Scientist: The target is the LUD domain-containing protein from Apibacter adventoris.

Target sequence: MSTKEYILNAIRKNKPDGSKFAYPKIPLFPKSNKDILQEFKDNLTLNAGTWHIVKSIKDGENLIRELYPQAKIICSSAVEFKGNKDITQITEPHQLADVDLGIIRAQFGVSENGMVWITEKDMDITSLGFLSQHLIILLDPQELVKDMYEAYARIDLLNNNYGCFMLGPSATADIGAVMVRGAQGARSLSVFFM

Starting minibinder: SKIASYQFKFGPIPANEESVQKALAFISDLLRALEGGKADGVMRRLRRLYEEAKKEDPNPDLFAFDLDIKIDEDGNVSVDVDVSPVRKPN

Here is the predicted structure of the unmutated complex.
């Protein structure tokens, strides 16, 4: 199914009042890379994520110390940063429940919803993303797709790799101003563009 | 508790029983690590939704498993799940 056919089918399925075109999310012309990056940043931020432009590994190390001064257990699956907990020693997901800061390189981001795609050749990387108190996602700013249709087209499923789109954490109005609690704070996600 | 709400979308998963059962086992392990007391109920719901999704589209390319995890200020965990059949774009 082409991206156009999928969009047209979605319009037909979700035409709720028959009197008007219901989907402003169907673009009439391609977006530039600048527009795609800005949309990703906007949607990440709407879901309480943060982002930083990181120009070198050393800048990243300094930023990590600034942002997470109380992180004691740091586990990284990314080659750019070393933690103090070795992910290759993990045999079961619960062994990652004590991770204060997880660091994972995402393969690409999805601008329409602010999600990032984490593929893994074993279960430890997804477990790290699921269980870490704070999560840093490393993302190449040129590795963005505009929507989920393009995201699915990009995923190589012939290898039967597991993967996960991640978004969050987000605070809701029902939780109020006290959501940030404890020595480590609320769960968080930050994207390092590098 | 230092936990807030977040979303995970597992997959897309190839629409064959081996791949789906591997994914369900993995999700079960993750949920037990997060909140063991809820894992069985969530997995029962997820498996039921998978059977319903197979009826919705009997020949999909993929399945997507959505988990919306919410943790309130008292530390109570709730997990909403959904399963969707997916046709891969050309």
């Amino acid at each position: 199914m082409s991206t156009k056919e999928y969009i047209l089918n979605a319009i037909r399925k979700n035409k709720p009042d028959g009197s008007k075109f219901a989907y402003p999310k169907i673009p009439l012309f391609p977006k530039s890379n600048k527009d795609i990056l800005q949309e990703f940043k906007d949607n990440l931020t709407l879901n309480a994520g943060t982002w930083h432009i990181v120009k070198s590994i050393k800048d990243g190390e300094n930023l990590i110390r600034e942002l997470y001064p109380q992180a004691k257990i740091i586990c990284s699956s990314a080659v750019e940063f070393k933690g103090n907990k070795d992910i290759t020693q993990i045999t079961e997901p619960h062994q990652l429940a004590d991770v204060d800061l997880g660091i994972i390189r995402a393969q690409f981001g999805v601008s329409e919803n602010g999600m990032v795609w984490i593929t893994e050749k074993d279960m430890d990387i997804t477990s790290l993303g699921f269980l870490s108190q704070h999560l840093i996602i490393l993302l190449d700013p040129q590795e963005l797709v505009k929507d989920m249709y393009e995201a699915y087209a990009r995923i190589d499923l012939l290898n039967n790799n597991y993967g996960c789109f991640m978004l969050g954490p987000s605070a809701t109005a029902d939780i109020g101003a006290v959501m940030v609690r404890g020595a480590q704070g609320a769960r968080s996600l930050s994207v390092f563009f590098m | 508790s230092k936990i807030a709400s977040y979303q995970f979308k597992f997959g897309p998963i190839p629409a064959n029983e081996e791949s789906v059962q591997k994914a369900l086992a993995f999700i079960s392990d993750l949920l037990r690590a997060l909140e063991g007391g809820k894992a069985d109920g969530v997995m029962r719901r997820l498996r039921r939704l998978y059977e319903e999704a197979k009826k919705e589209d009997p020949n999909p390319d993929l399945f997507a498993f959505d988990l919306d995890i919410k943790i309130d200020e008292d530390g109570n965990v709730s997990v909403d799940v959904d399963v969707s059949p997916v046709r891969k774009p050309n």

Colleague: Nothing here is measured; both structures and outcomes are computed predictions.

Scientist: Is the binder's A23L variant worse at binding than the starting design?

Colleague: No, it is predicted to be better. Ala23, in the binder's first helix, has no steady target contact, whereas leucine reaches the target's Met123. The binder's Phe10 also gains contact with target Phe130. The longer hydrophobic side chain probably fills space that alanine leaves open. This candidate becomes the running best.

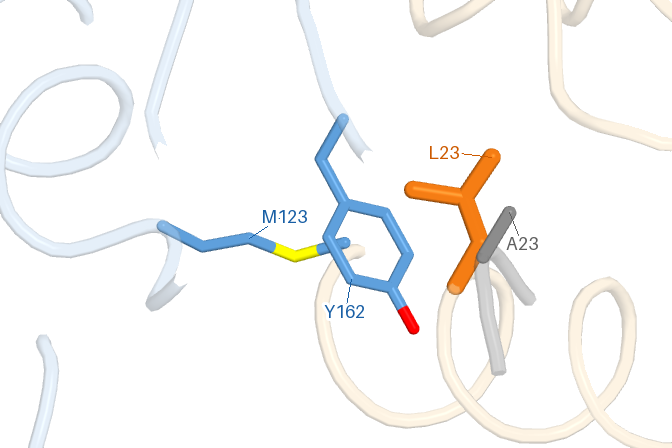
A23L beside target Met123 and Tyr162, with the old side chain gray, the new one orange and target residues blue. Throughout, dashed lines are the polar contacts of just the one model drawn; the text counts only contacts that most of the models share.

Scientist: Is the interaction likely to be reinforced by L30Y with P89I?

Colleague: No, it is predicted to be greatly undermined. The binder's Leu30, in the first helix, touches target Pro93, Ser127 and Phe130; tyrosine keeps only Phe130. The binder's loop residue Pro89 rests against target Tyr149, Tyr152 and Ala153; isoleucine keeps only Tyr149. The pose shifts, and either substitution could be responsible.

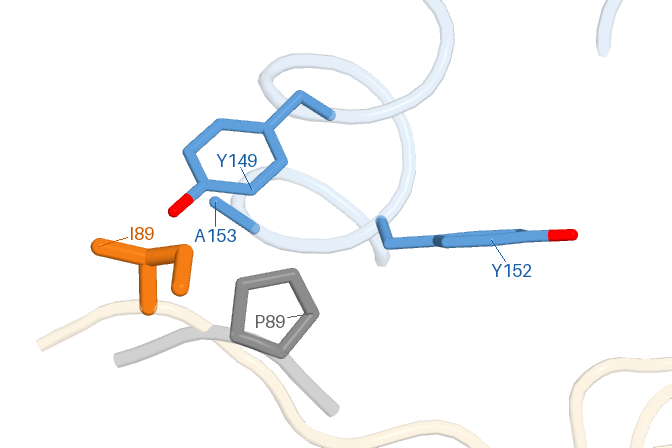
P89I with target Tyr149, Tyr152 and Ala153.

Scientist: Would you classify S5N with L30Y as affinity-enhancing, affinity-reducing or neutral?

Colleague: Affinity-reducing, by prediction. In the binder's first strand, Asn5 keeps the backbone pairing with target Ser170 but loses a further hydrogen bond to it. Binder Tyr30 retains target Phe130 and trades Pro93 and Ser127 for Leu131 as the pose moves. Tyrosine may be too polar for this spot, though it never appears alone.

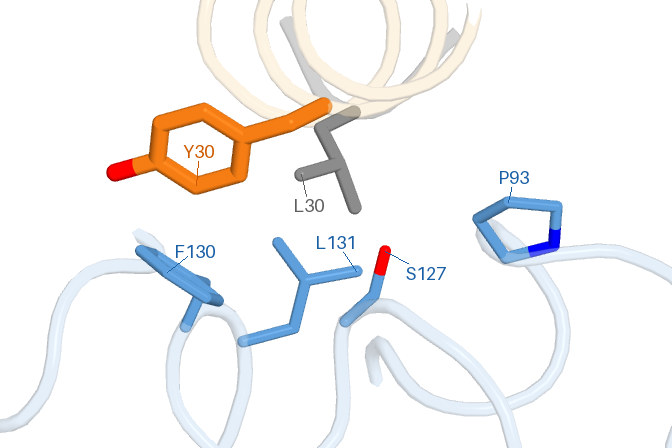
L30Y with target Pro93, Ser127, Phe130 and Leu131.

Scientist: I wonder how F8Y with P12I affects recognition of the target.

Colleague: Predicted recognition improves greatly. The binder's first strand slides along the target. Its Phe8 lay against target Phe130, Cys164 and Met166; Tyr8 instead meets Gly168, Pro169 and Arg187. Its Pro12 touched target Tyr152 and Ile155; Ile12 meets Phe130 and Tyr162. Target Ser170 now pairs with the backbone of binder Gln7 rather than Ser5.

Isoleucine suits strands and restores the backbone NH that proline lacks, which may encourage the new alignment, but neither substitution is isolated. Both enter the running best.

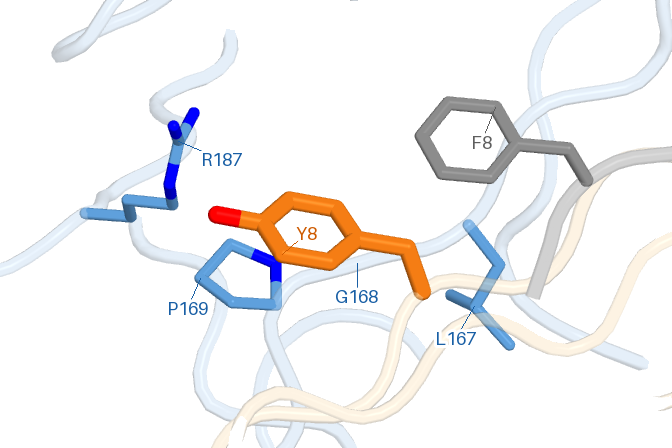
F8Y, with the old binder laid onto the new pose, beside target Leu167, Gly168, Pro169 and Arg187.

Scientist: Up, down or flat: binding after Y6L, F10W, I13V and L30V?

Colleague: Flat, as modelled. In the binder's first strand, position 6 exchanges target Pro169 and Ala186 for Ala171, Met179 and Arg187, while Trp10 keeps phenylalanine's contacts with target Phe130, Cys164 and Met166. The smaller valines reach less: Val13 loses target Leu157 and Phe165, and helical Val30 loses target Leu131. Gains and losses may cancel, and the running best stands.

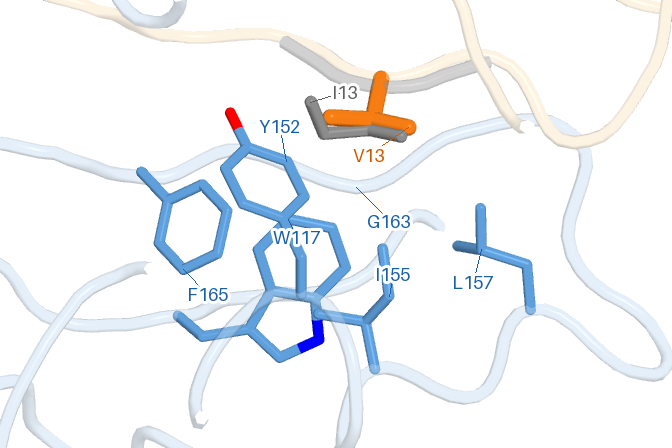
I13V with target Trp117, Leu157, Gly163 and Phe165.

Scientist: Is the candidate with Q7M and F10I worse at binding than the running best?

Colleague: No, it is predicted to be about equivalent, and is not kept. Binder Met7 preserves the pairing with target Ser170, a backbone interaction that needs no glutamine side chain. Binder Ile10 holds target Phe130 but gives up Cys164 and Met166. The pose shifts, bringing binder Lys9 against target Leu167, which may compensate.

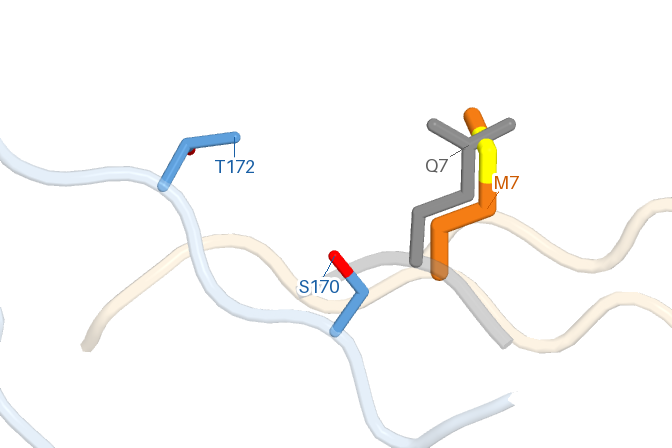
Q7M with target Ser170 and Thr172.

Scientist: Are Y6S, A15Y, S19N and D74E likely to reinforce the interaction?

Colleague: No, the prediction is that they severely undermine it. The binder's Tyr6 lay against target Pro169 and Ala186, while little Ser6 only grazes the surface. Binder loop residue Ala15 touched target Leu157 and paired with the Asn161 backbone; tyrosine loses both, perhaps through crowding. In the binder's helix, Asn19 still touches target Asn161 but lacks serine's hydrogen bonds to it. Binder loop position 74 has no steady contact either way. The pose moves and strand pairing is lost, with no single cause separable.

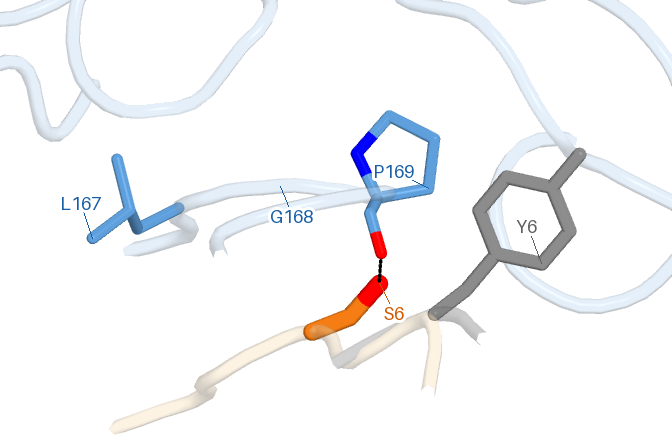
Y6S, with the old binder laid onto the new pose, beside target Leu167, Gly168 and Pro169.

Scientist: How would you classify Y6R, F10I, I13A and L30F together?

Colleague: As affinity-enhancing in the prediction. The binder's first strand realigns again. Its Arg6 gives up tyrosine's packing and takes over the backbone pairing with target Ser170, while its Tyr8 pairs with target Leu167. Binder position 10 leaves the target's Phe130 patch to lie against Met115 and Phe165, pairing with the latter's backbone.

Binder Ala13 loses isoleucine's contacts with target Trp117 and Phe165, which binder Ile12 now covers. Binder Phe30 keeps target Phe130 but not Leu131. The new alignment plausibly explains the gain, and all four substitutions join the running best.

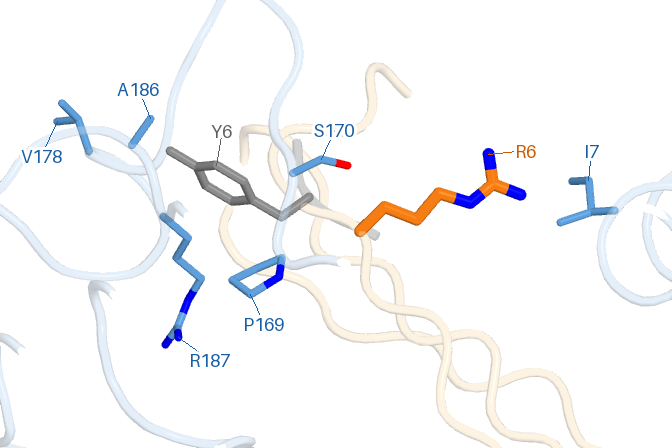
Y6R with target Pro169, Ser170, Ala186 and Arg187.

Scientist: Help me understand what I12K with I71L does to recognition.

Colleague: Predicted recognition suffers badly. Binder Lys12 keeps isoleucine's contacts with target Trp117, Tyr152 and Phe165 and adds a hydrogen bond to Tyr152, but placing a charge in this aromatic patch may be costly. In the binder's second strand, Ile71 rested on target Val180, whereas leucine merely brushes Met179. The pose shifts, and backbone pairing with target Ser170 and Leu167 disappears. Either substitution could contribute.

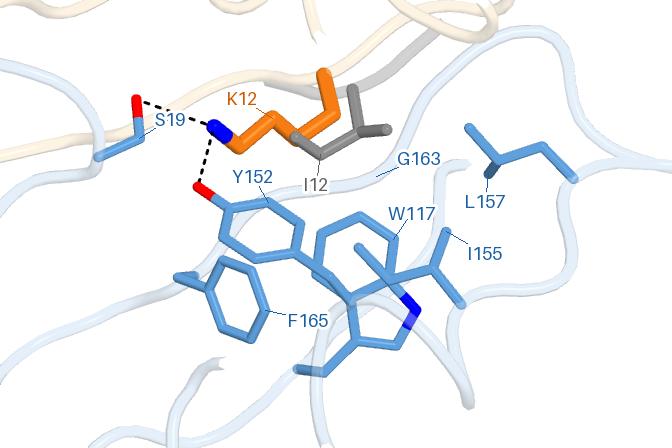
I12K with target Trp117, Tyr152, Gly163 and Phe165.

Scientist: Is binding up, down or flat after A4H and D80Q?

Colleague: Computed binding is flat, so neither is kept. In the binder's first strand, Ala4 touches target Ile175; histidine instead pairs with the backbone of target Thr172, apparently an even trade. Position 80, in the binder's third strand, has no steady contact before or after.

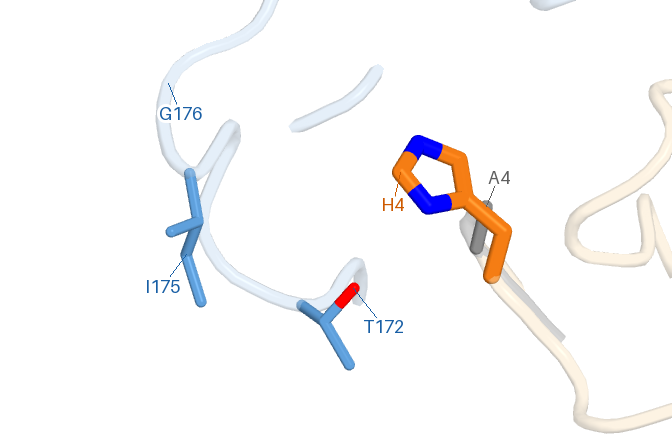
A4H with target Thr172, Ile175 and Gly176.

Scientist: Does the candidate with K9Q, S19E, K70I and D74R bind worse than the running best?

Colleague: Yes, it is predicted to be far worse. Binder Gln9 keeps lysine's contacts with target Phe130 and Cys164. Binder position 19 leaves target Asn161 for a hydrogen bond to Tyr162, and binder Lys22 also loses Asn161 as the pose shifts. The binder's Ile70, in the second strand, newly grazes target Lys4, and its Arg74 loses aspartate's faint contact with target Met179. Disturbing the target's Asn161 loop may matter, but so may the altered charges.

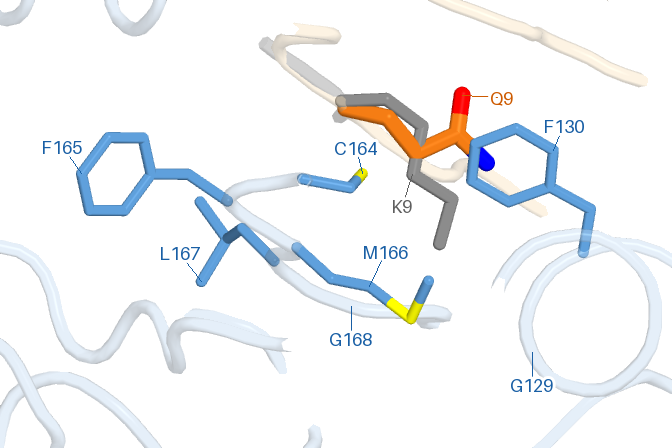
K9Q with target Phe130, Cys164, Phe165 and Met166.

Scientist: Is F30L likely to reinforce the interaction?

Colleague: No, it is expected to leave it about as is. Both side chains sit against target Phe130, so the binder seems not to need an aromatic ring here. This reversal also suggests that L30F did not drive the earlier gain. The running best keeps Phe30.

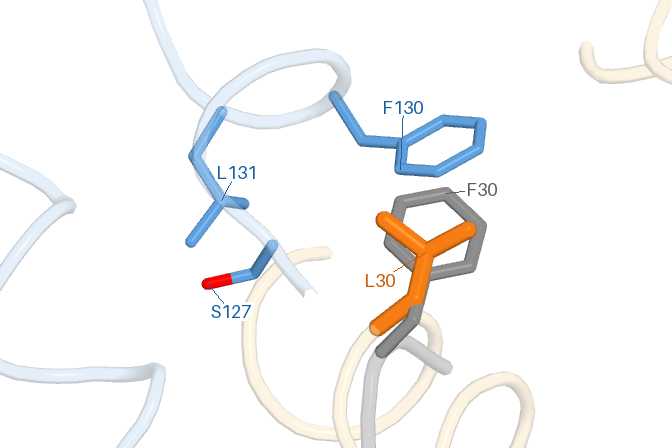
F30L with target Ser127, Phe130 and Leu131.

Scientist: Enhancing, reducing or neutral: where does A33S with A64M fall?

Colleague: It reduces predicted affinity. The binder's helical Ala33 nestles against target Pro93 and His94; serine, more polar and less suited to helices, makes no steady contact. In the binder's second strand, Ala64 skims target Tyr152, while methionine reaches target Ile7. The pose moves and binder Val86 loses target Tyr152. Either substitution could account for the decline.

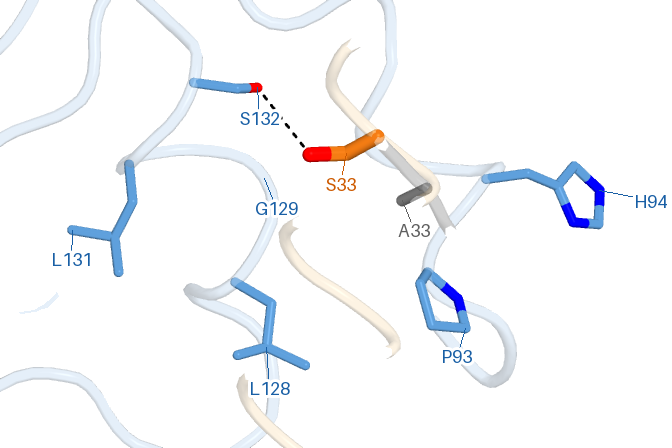
A33S with target Pro93, His94 and Leu131.

Scientist: I wonder what D80E does to recognition.

Colleague: Modelled recognition looks essentially the same, so Asp80 stays. Neither acidic side chain makes steady contact with the target. The pose shifts and binder Asp66 loses its salt bridge to target Arg12, but that also happens in other neutral candidates, suggesting the bridge is dispensable.

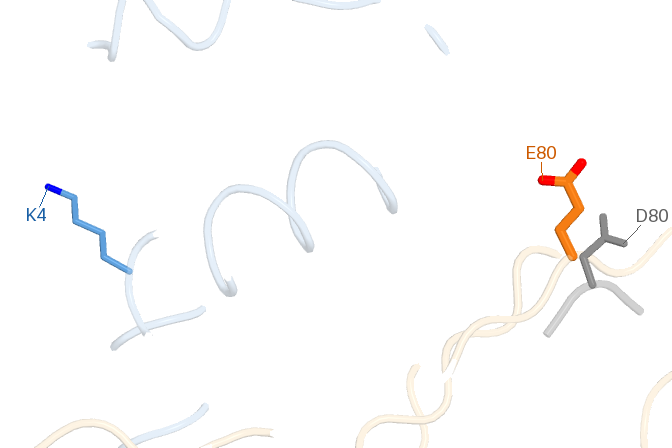
D80E with target Lys4.

Scientist: Up, down or flat after G11E and L23Y?

Colleague: Predicted binding is down. In the binder's first strand, Gly11 hardly meets target Gly163 and Cys164, while glutamate lies against Phe130 and Cys164. Binder position 23 touches target Tyr162 as either leucine or tyrosine. A carboxylate beside a hydrophobic patch may be unfavorable, as may the bulkier Tyr23; the contacts do not settle it.

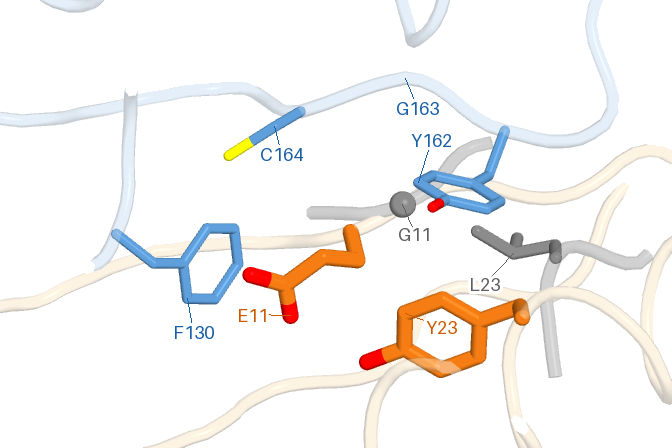
G11E and L23Y with target Phe130, Tyr162, Gly163 and Cys164.

Scientist: Which design is best overall?

Colleague: The one carrying Y6R, F8Y, F10I, P12I, I13A, A23L and L30F. It is predicted to bind far better than the start, with a confidently modelled interface.

Final sequence: SKIASRQYKIGIAPANEESVQKLLAFISDFLRALEGGKADGVMRRLRRLYEEAKKEDPNPDLFAFDLDIKIDEDGNVSVDVDVSPVRKPN

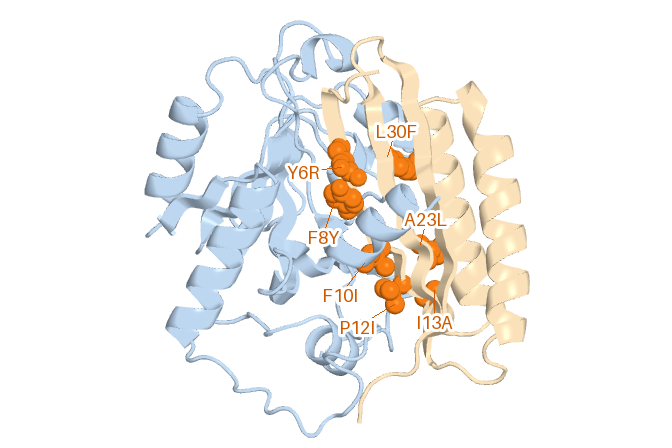
The whole final complex, with the target pale blue, the binder pale orange and side chains that differ from the start as orange spheres.

Scientist: What does this target want from a binder?

Colleague: The predictions favor a strand whose positions 6, 8, 10 and 12 pair with the backbones of target Ser170, Leu167, Phe165 and Gly163. Branched hydrophobic side chains suit it: binder Ile10 against target Met115 and Phe165, and binder Ile12 against target Trp117, Tyr152 and Phe165.

On the binder's helix, they favor Leu23 against target Tyr162, Phe26 and either leucine or phenylalanine at 30 against target Phe130, and small Ala33 against target Pro93 and His94. They also favor keeping binder Ser19 beside target Asn161, and binder Pro89 against target Tyr149, Tyr152 and Ala153.

They lean against lysine at binder position 12, glutamate at 11, tyrosine at 15 or 30, and serine at 33, although each of these warnings comes from combined substitutions.